The target is a DNA replication/recombination mediator RecO N-terminal domain-containing protein from Verrucomicrobiota.

Target sequence: MPDPELEIRGVLLNQEDTGENFSRLTLFSTHGLLRCLLRKSRKLSAVSPPDLFDEVEIILQPPKNQGISFVKEYQVLQKRMSLAMDRSRFETAGFLARFYIDNGEHLLDSPQFYRILQNALGSLLEDGFPPTVLVKSLFLFAREEGLPVKESWLSDLPSKTLEQAVTLLKRPVKESGDLNDLVPSLLESLCQWLRTDTELRC

Starting nanobody, numbered sequentially along the chain: QVQLQESGGGLVQPGGSLRLSCAASGDISTLISMGWYRQSPGKQRELVATIYSDGNTDHVYSVKGRFTISRENAKNAWYLQMNSLKPEDTGVYYCHAFDDWEGSSWGQGTQVTVSS

Co-folded model of the target and the binder:
């Protein structure tokens, strides 16, 4: 077989122009954080480029000189442009993108971080309450990273708040509306724990 | 935490078919997603197919049209029908479940070997 092309599924976290002919893509893939170059097409019939937060499948060409990889082909698997129609959902998706970019270089090699991100974005698309989406997503992220979020953060909450937090974390996002008023303070508490008690940037 | 057990792996010739089964120890109707991953020698574990709680399915590009994921909530099980198998599909196949509280659960894996 010829040199294998790398087939990757990922979420587009950032896209920026690099000169006239290329866009630099930052994706979070099933194999972690990935940067690659996409050649800009000037043809009207070309497949439209991915938008932020789209799930894509890409085929990368191996780099010739150990540099950055180039995109050979791509397919958009899930469009997520509707996130931009609501400020709170868009800001939450942006927070997740920053979080994964800031922390993604040193993650354990686990495909579950990709699943955690995908579930969060899916919940936002289904009108999930953004603070609830964030709390649940960050909690699962911390658990997958091997951090003692359950034993240290959750268990140290006051008894009444602990009961509510456990209920929130066990329920689907769309079934948690009765707890919405309490979730922003819970999210702030979790973010504070991540910033002070772990190496994660939050 | 849900316990998962795969079955249905084996040796098959190129072009053949296999059906993998994943049996779960508990109610799968509460899971966000159920899926299959595979790991080939010398490679990282990769997604193959996912079925979500709403019934929507998703397949990685390299198996699209050849593999079909399905589930049976009443039996707490999901399946991967693998058709038109290629040597590249050789690997250990793991079933996977995901929920908001426990996160990921994995089976122990079942070997699939496609060889003439």
């Amino acid at each position: 077989m010829p040199d294998p092309e790398l087939e990757i599924r990922g979420v587009l976290l950032n896209q920026e122009d690099t000169g006239e002919n290329f866009s630099r893509l930052t994706l979070f893939s099933t194999h972690g954080l990935l940067r690659c170059l996409l050649r800009k097409s000037r043809k009207l019939s070309a497949v439209s480029p991915p938008d932020l937060f789209d799930e894509v499948e890409i085929i990368l060409q191996p780099p010739k000189n150990q540099g950055i990889s180039f995109v050979k082909e791509y397919q958009v698997l899930q469009k997520r442009m509707s996130l931009a129609m609501d400020r709170s959902r868009f800001e939450t998706a942006g927070f997740l993108a920053r979080f994964y970019i800031d922390n993604g270089e040193h993650l354990l090699d686990s495909p579950q971080f990709y699943r955690i991100l995908q579930n969060a974005l899916g919940s936002l698309l289904e009108d999930g309450f953004p603070p609830t989406v964030l709390v649940k997503s960050l909690f699962l992220f911390a658990r997958e990273e091997g951090l003692p979020v359950k034993e240290s953060w959750l268990s140290d909450l006051p008894s009444k708040t602990l009961e509510q937090a456990v209920t929130l974390l066990k329920r689907p996002v769309k079934e948690s509306g009765d707890l919405n008023d309490l979730v922003p303070s819970l999210l702030e508490s979790l973010c504070q724990w991540l910033r002070t008690d772990t190496e994660l940037r939050c | 935490q849900v316990q998962l057990q795969e079955s249905g792996g084996g040796l098959v010739q190129p072009g053949g078919s296999l059906r993998l089964s994943c049996a779960a120890s508990g109610d799968i109707s509460t899971l966000i997603s159920m899926g299959w991953y595979r790991q080939s020698p010398g490679k990282q574990r990769e997604l193959v197919a996912t079925i979500y709680s709403d019934g929507n399915t998703d397949h990685v590009y390299s198996v699209k049209g050849r593999f079909t994921i399905s589930r049976e909530n009443a039996k707490n099980a999901w399946y991967l029908q693998m058709n038109s198998l290629k040597p590249e599909d050789t690997g250990v196949y793991y079933c996977h479940a995901f929920d908001d509280w426990e996160g990921s659960s994995w089976g122990q894996g079942t070997q699939v070997t496609v060889s003439s």

All structures and effects come from comparing computed models of the complex, and none is measured.

## Mutant 1

The nanobody receives Tyr52Arg and Asp58Arg in CDR2 and Asp100Glu in CDR3. Tyr52 hydrogen-bonds to target Arg115, while Asp58 and Asp100 form salt bridges with target Arg9 and Lys136. The modelled interface deteriorates sharply. No reliable binding geometry emerges, possibly because the new arginines face positively charged target residues.

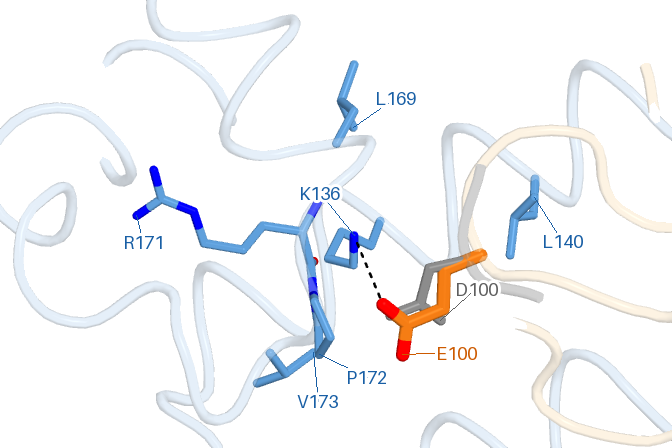
Asp100Glu near target Lys136 and Leu140, with the old side chain gray, the new one orange and target residues blue. Only one of the repeated predictions is pictured each time, with dashes for its possible hydrogen bonds; some don't hold up in repeat predictions, and the text doesn't count them.

## Mutant 2

Ser33Ala (CDR1), Thr50Ser, Phe98Ser and Asp99Asn are combined. Phe98 lies against target Arg115, Ile116, Asn119 and Leu140, while the others only graze Arg115 or Leu140. The set is predicted to be highly damaging. The model cannot place the nanobody with confidence, and lost hydrophobic bulk at 98 is a plausible cause.

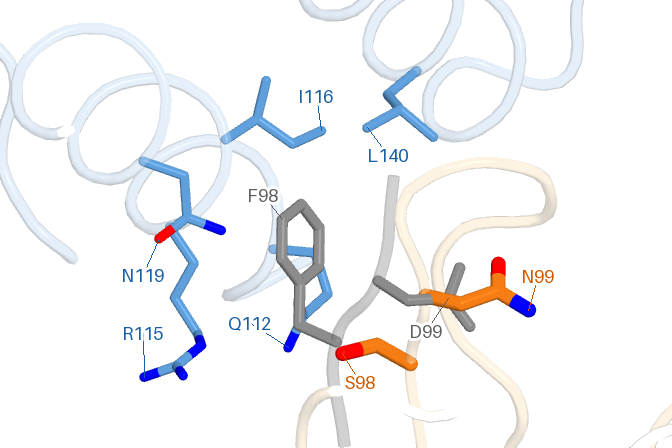
Phe98Ser and Asp99Asn near target Arg115, Ile116 and Leu140.

## Mutant 3

The replacements are Ile32Thr, Asp100Gly and Ser104Gly. Ile32 brushes target Asn119, Asp100 pairs with target Lys136, and Ser104 hydrogen-bonds to target Gln112. A large destabilization of the complex is predicted. The binding mode becomes uncertain, perhaps because the glycines remove polar contacts and loosen CDR3.

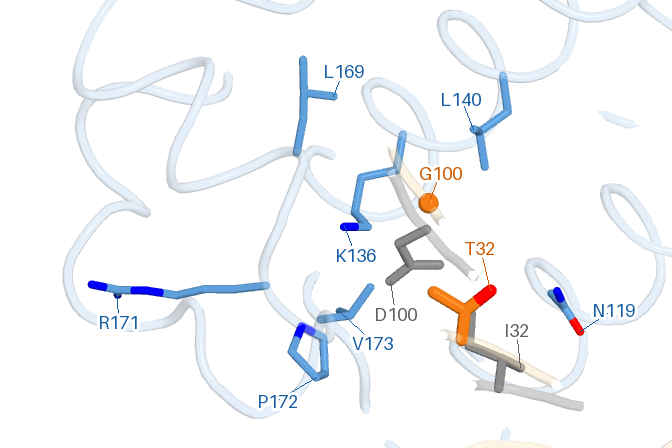
Asp100Gly and Ile32Thr near target Lys136 and Asn119.

## Mutant 4

Asp58Trp, Phe98Pro, Asp99Ile and Gly103Met alter the partner of target Arg9, the ring against target Ile116, and two residues at the edge of target Leu140. The modelled interface deteriorates greatly. No dependable pose remains to examine, though proline and the loss of a glycine could distort CDR3.

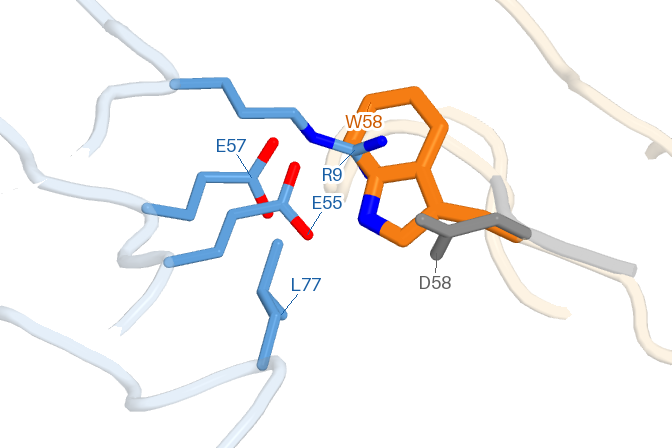
Asp58Trp overlaid on the earlier pose, near target Arg9 and Glu55.

## Mutant 5

This mutant carries Ile32Tyr, Asn56Asp, Phe98Leu and Asp100Ala. Ile32 skims target Asn119 and Asn56 has no stable partner, whereas Phe98 and Asp100 rest on target Leu140 and Lys136, respectively. The combination is predicted to be severely damaging. Without a trustworthy pose, contacts cannot show which replacement is responsible.

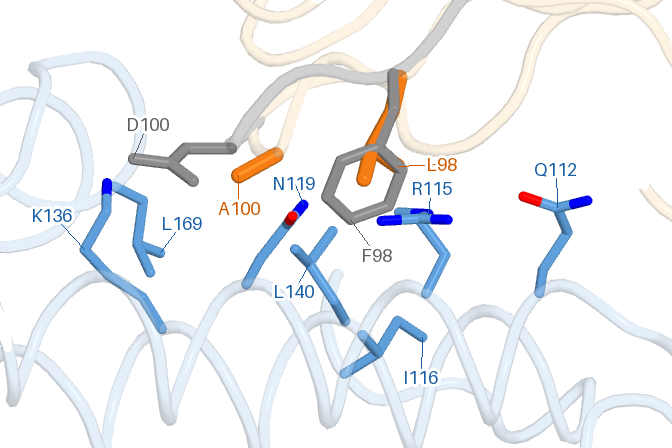
Asp100Ala and Phe98Leu overlaid on the earlier pose, near target Lys136 and Leu140.

## Mutant 6

Ser53Tyr, Phe98Leu and Asp100Thr change an unengaged CDR2 residue, the ring against target Ile116 and Leu140, and the partner of target Lys136. The modelled interface improves greatly, and all three replacements enter the running best.

Tyr53 reaches target Asn119 and hydrogen-bonds to target Glu126. Leu98 sits against target Leu140 and Glu144, and Thr100 still touches Lys136, so that salt bridge is dispensable. Binder Thr50 takes over from Tyr52 in hydrogen-bonding to target Arg115. Smaller leucine may seat CDR3 better, although its presence in Mutant 5 shows that it does not guarantee a gain.

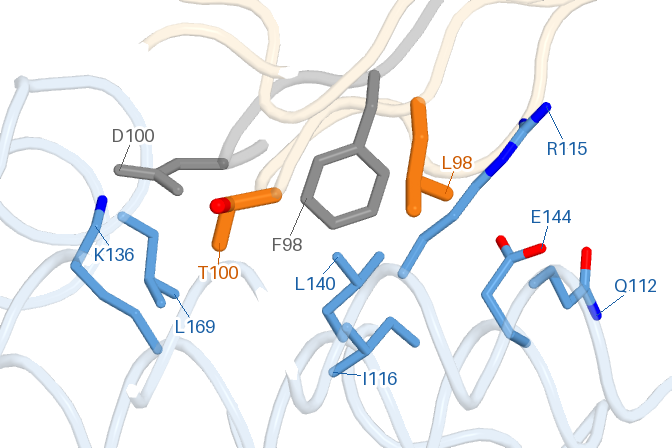
Phe98Leu and Asp100Thr near target Leu140, Glu144 and Lys136.

## Mutant 7

Tyr52Ser and Ser104Thr accompany the reversion Leu98Phe. In the running best, Tyr52 lies on target Arg115 and Gln118, Leu98 meets target Leu140 and Glu144, and Ser104 hydrogen-bonds to Glu144. The change is predicted to destabilize the complex strongly. Ser52 has no lasting contact, Phe98 returns to target Ile116, and Thr104 switches to target Gln112. Losing both the tyrosine's packing and these links to Glu144 probably contributes.

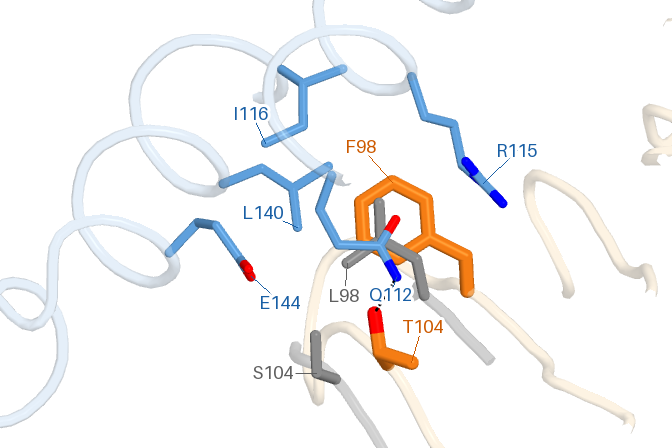
Leu98Phe and Ser104Thr near target Gln112, Ile116 and Glu144.

## Mutant 8

Thr50Val and Asp58Tyr replace the hydrogen-bond partner of target Arg115 and the salt-bridge partner of target Arg9. The modelled interface deteriorates. Both new side chains still touch their arginines but lose the polar bonds, suggesting that packing alone is a poor substitute here.

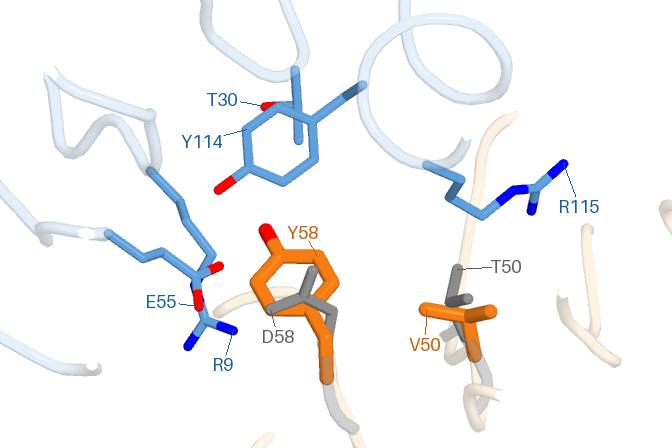
Asp58Tyr and Thr50Val near target Arg9 and Arg115.

## Mutant 9

The replacements are Thr30Lys, Ile32Ala, Asp58Asn and Ser104Glu. The old residues contact target Pro172, Asn119, Arg9 and Glu144, respectively. Together they are predicted to be very damaging. The nanobody shifts, Asn58 bonds to target Gln78, and Glu104 pairs with Arg115, which binder Thr50 releases. Repulsion between Glu104 and Glu144, along with weaker CDR1 packing, may outweigh the new bonds.

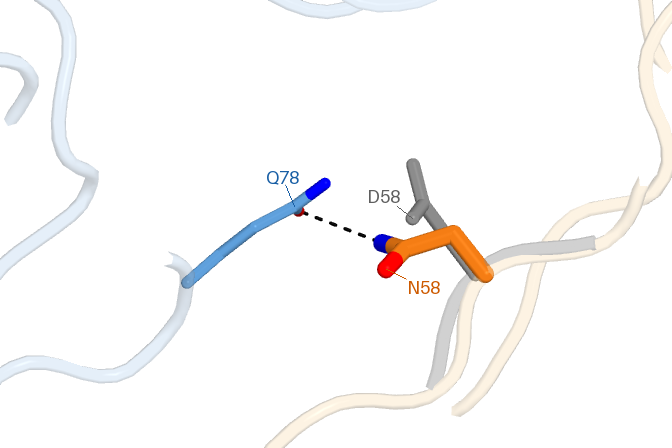
Asp58Asn near target Gln78, with the old binder overlaid on the new pose.

## Mutant 10

Ser33Asn is paired with the reversion Tyr53Ser. Ser33 only grazes target Arg115, while Tyr53 contacts target Asn119 and Glu126. The pair is predicted to stabilize the complex and joins the running best. Asn33 hydrogen-bonds to Arg115 and Ser53 to Asn119, which binder Tyr52 now also touches. Compact polar groups seem to suit this helix face, and the gain from Mutant 6 evidently persists without Tyr53.

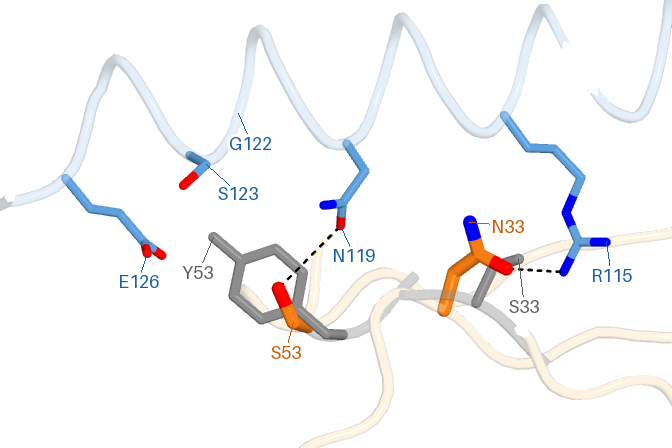
Tyr53Ser and Ser33Asn near target Asn119 and Arg115.

## Mutant 11

Ile32Tyr comes with the reversions Leu98Phe and Thr100Asp. Ile32 rests on target Asn119, Leu98 on target Gln112, Leu140 and Glu144, and Thr100 on target Lys136. The modelled interface deteriorates drastically. No credible pose is found, as in Mutant 5, which shares Tyr32. That ring may be too large, but the CDR3 reversions could also be responsible.

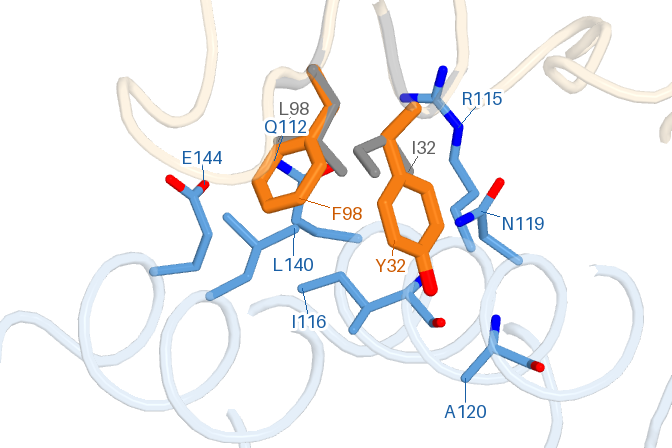
Leu98Phe and Ile32Tyr overlaid on the earlier pose, near target Asn119 and Leu140.

## Mutant 12

This mutant combines Asn33Ser, Thr50Asp, Asp54Ser and His59Arg. Asn33 and Thr50 hydrogen-bond to target Arg115, Asp54 lies near the like-charged target Glu126, and His59 bonds through its backbone to target Arg9. The set is predicted to be advantageous, and all four replacements pass into the running best.

In a shifted pose, Asp50 forms a salt bridge with Arg115, which Ser33 still touches, and Ser54 hydrogen-bonds to target Arg80. Arg59 pairs with target Glu55 and bonds to the target's Gln78 and Leu77 backbone. Binder Tyr52 gains hydrogen bonds to Arg9 and Glu55. Better charge matching across CDR2 is the likely reason, though no replacement is tested alone.

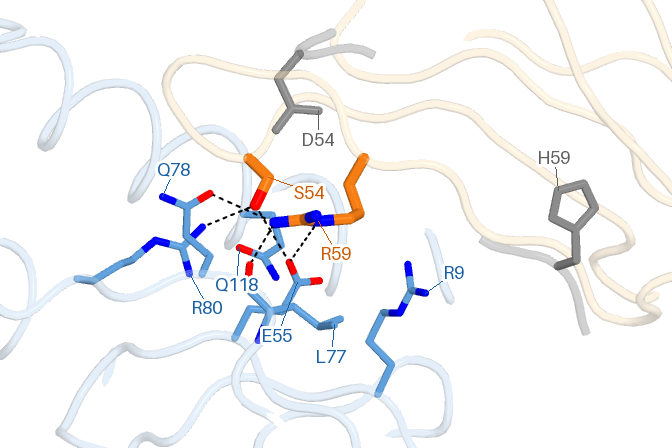
Asp54Ser and His59Arg near target Arg80, Glu55 and Gln78, with the old binder overlaid on the new pose.

## Mutant 13

Asp50Tyr, Tyr52Trp, Ser54Asn and Ser104Arg are introduced. The old side chains bond to the target at Arg115, at Arg9 and Glu55, at Arg80, and at Glu144, respectively. A large loss of stability is predicted. Arg104 forms salt bridges with target Asp109 and Glu144, but Tyr50 merely leans on Arg115, Trp52 drops the tyrosine's hydrogen bonds, and Asn54 leaves Arg80. The broken CDR2 network probably costs more than the arginine supplies.

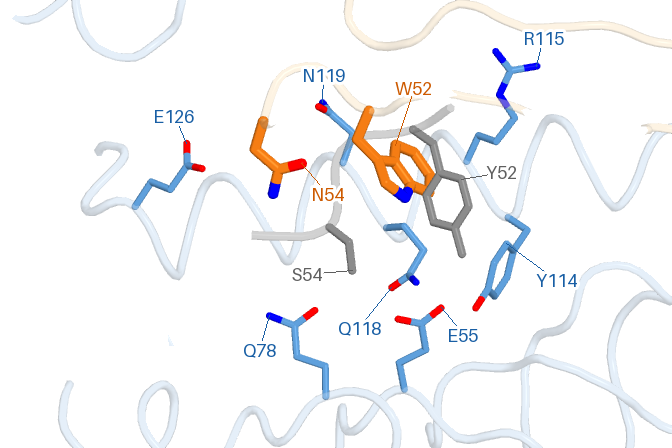
Tyr52Trp and Ser54Asn near target Glu55, Gln118 and Glu126.

## Mutant 14

Ile32Gln, Ser54Gln and Thr100Ile replace residues that contact target Arg115 and Asn119, target Arg80, and target Lys136, respectively. The mutant is predicted to destabilize the complex. Ile100 finds hydrophobic partners in target Phe139, Leu140 and Leu169, and Gln32 also meets Leu140. However, the pose moves, Gln54 loses Arg80, and binder Tyr52 loses its bonds to target Arg9 and Glu55, which may cancel any benefit.

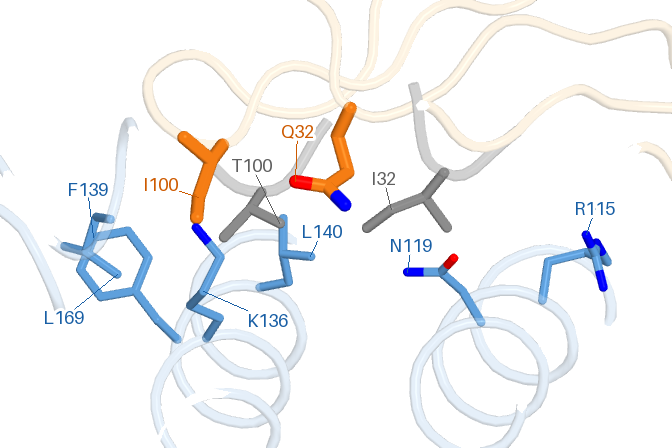
Thr100Ile and Ile32Gln near target Phe139, Leu140 and Leu169.

## Mutant 15

Tyr52Asp and Arg59Lys change two partners of target Glu55. Tyr52 also lies against target Tyr114, Arg115 and Gln118, and Arg59 against target Leu77 and Gln78. The modelled interface deteriorates severely. The nanobody moves, and neither new residue holds a contact. Aspartate probably lacks the ring's reach and repels Glu55, while lysine keeps the charge but not arginine's broad hydrogen-bonding group.

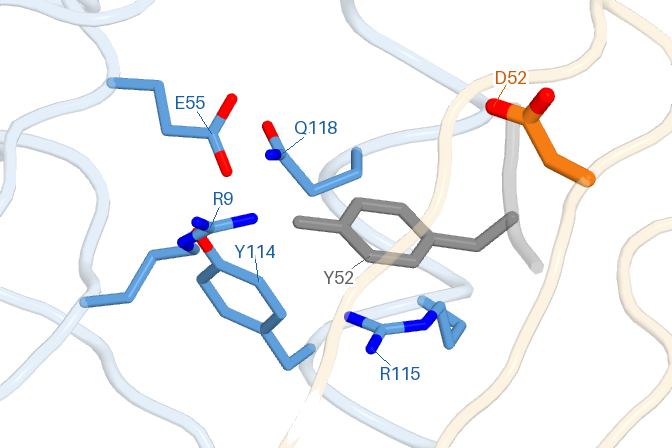
Tyr52Asp near target Arg9, Glu55 and Tyr114.

## Mutant 16

Tyr52Trp and Ser54Asp remove the hydroxyls that bond to target Arg9 and Glu55 and to target Arg80, respectively. The pair is predicted to be damaging. Trp52 keeps packing against target Arg115 and Gln118 without those bonds, and Asp54 sits by target Gly122, close to the negative Glu126. Aromatic bulk seems insufficient at 52, and repulsion at 54 may add to the cost.

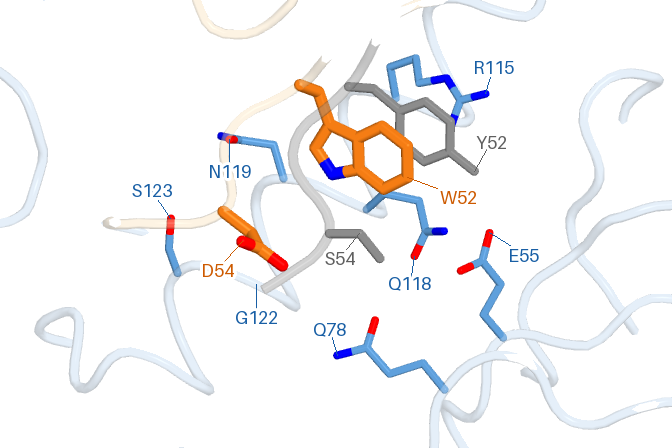
Tyr52Trp and Ser54Asp near target Arg115, Gln118 and Gly122.

## Mutant 17

Ile32Leu and Ser104Asn alter a residue lying on target Arg115 and Asn119 and a hydrogen-bond partner of target Glu144. Both are predicted to be tolerated together, leaving the running best unchanged. Leu32 touches target Asn119 and Leu140, and Asn104 keeps a bond to Glu144, so similar chemistry appears to preserve both roles.

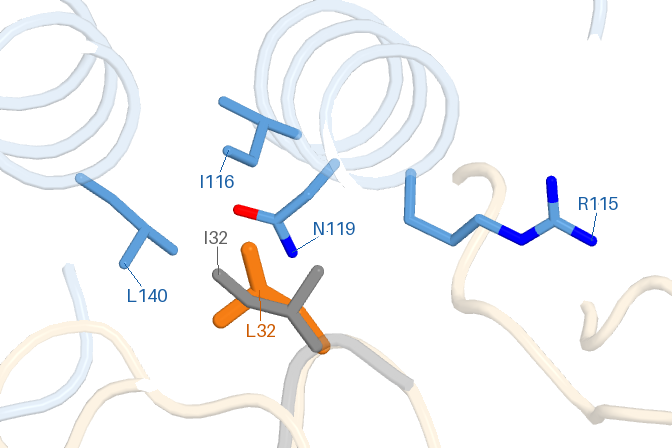
Ile32Leu near target Asn119 and Leu140.

## Final design

Mutant 12 is the best overall, with a confidently modelled interface that is greatly improved over the start. It retains Thr50Asp, Asp54Ser, His59Arg, Phe98Leu and Asp100Thr.

Final sequence: QVQLQESGGGLVQPGGSLRLSCAASGDISTLISMGWYRQSPGKQRELVADIYSSGNTDRVYSVKGRFTISRENAKNAWYLQMNSLKPEDTGVYYCHALDTWEGSSWGQGTQVTVSS

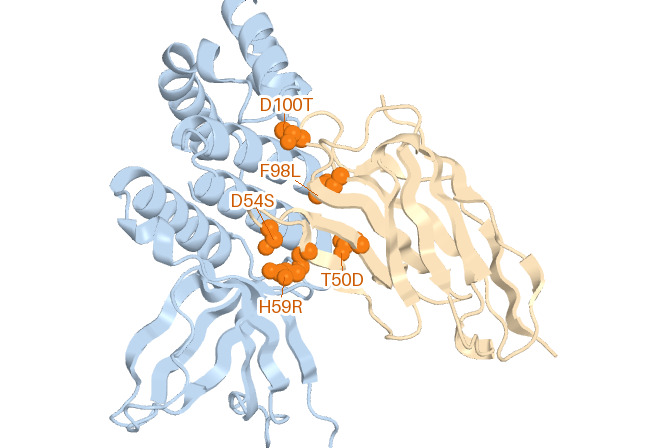
The final complex, with the target pale blue, the binder pale orange and side chains that differ from the start as orange spheres.

The predictions favor a CDR2 matched to the target's charges. Binder Asp50 pairs with target Arg115, and binder Arg59 engages target Glu55, Leu77 and Gln78. Position 52 suits tyrosine, whose ring packs along the helix while its hydroxyl reaches target Arg9 and Glu55. Serines at 53 and 54 supply small polar partners for target Asn119 and Arg80.

Elsewhere, the models favor an aliphatic residue at 32, leucine at 98 against target Leu140, threonine at 100 beside target Lys136, and serine or asparagine at 104 for target Glu144. Binder Trp101, never replaced, packs among target Phe139, Leu154, Val166 and Leu169.

The predictions argue against replacing Tyr52, losing the polar group at 50, putting acidic or larger residues at 54, and placing tyrosine at 32 or a charge at 104. Because replacements always come in groups, these preferences remain inferences.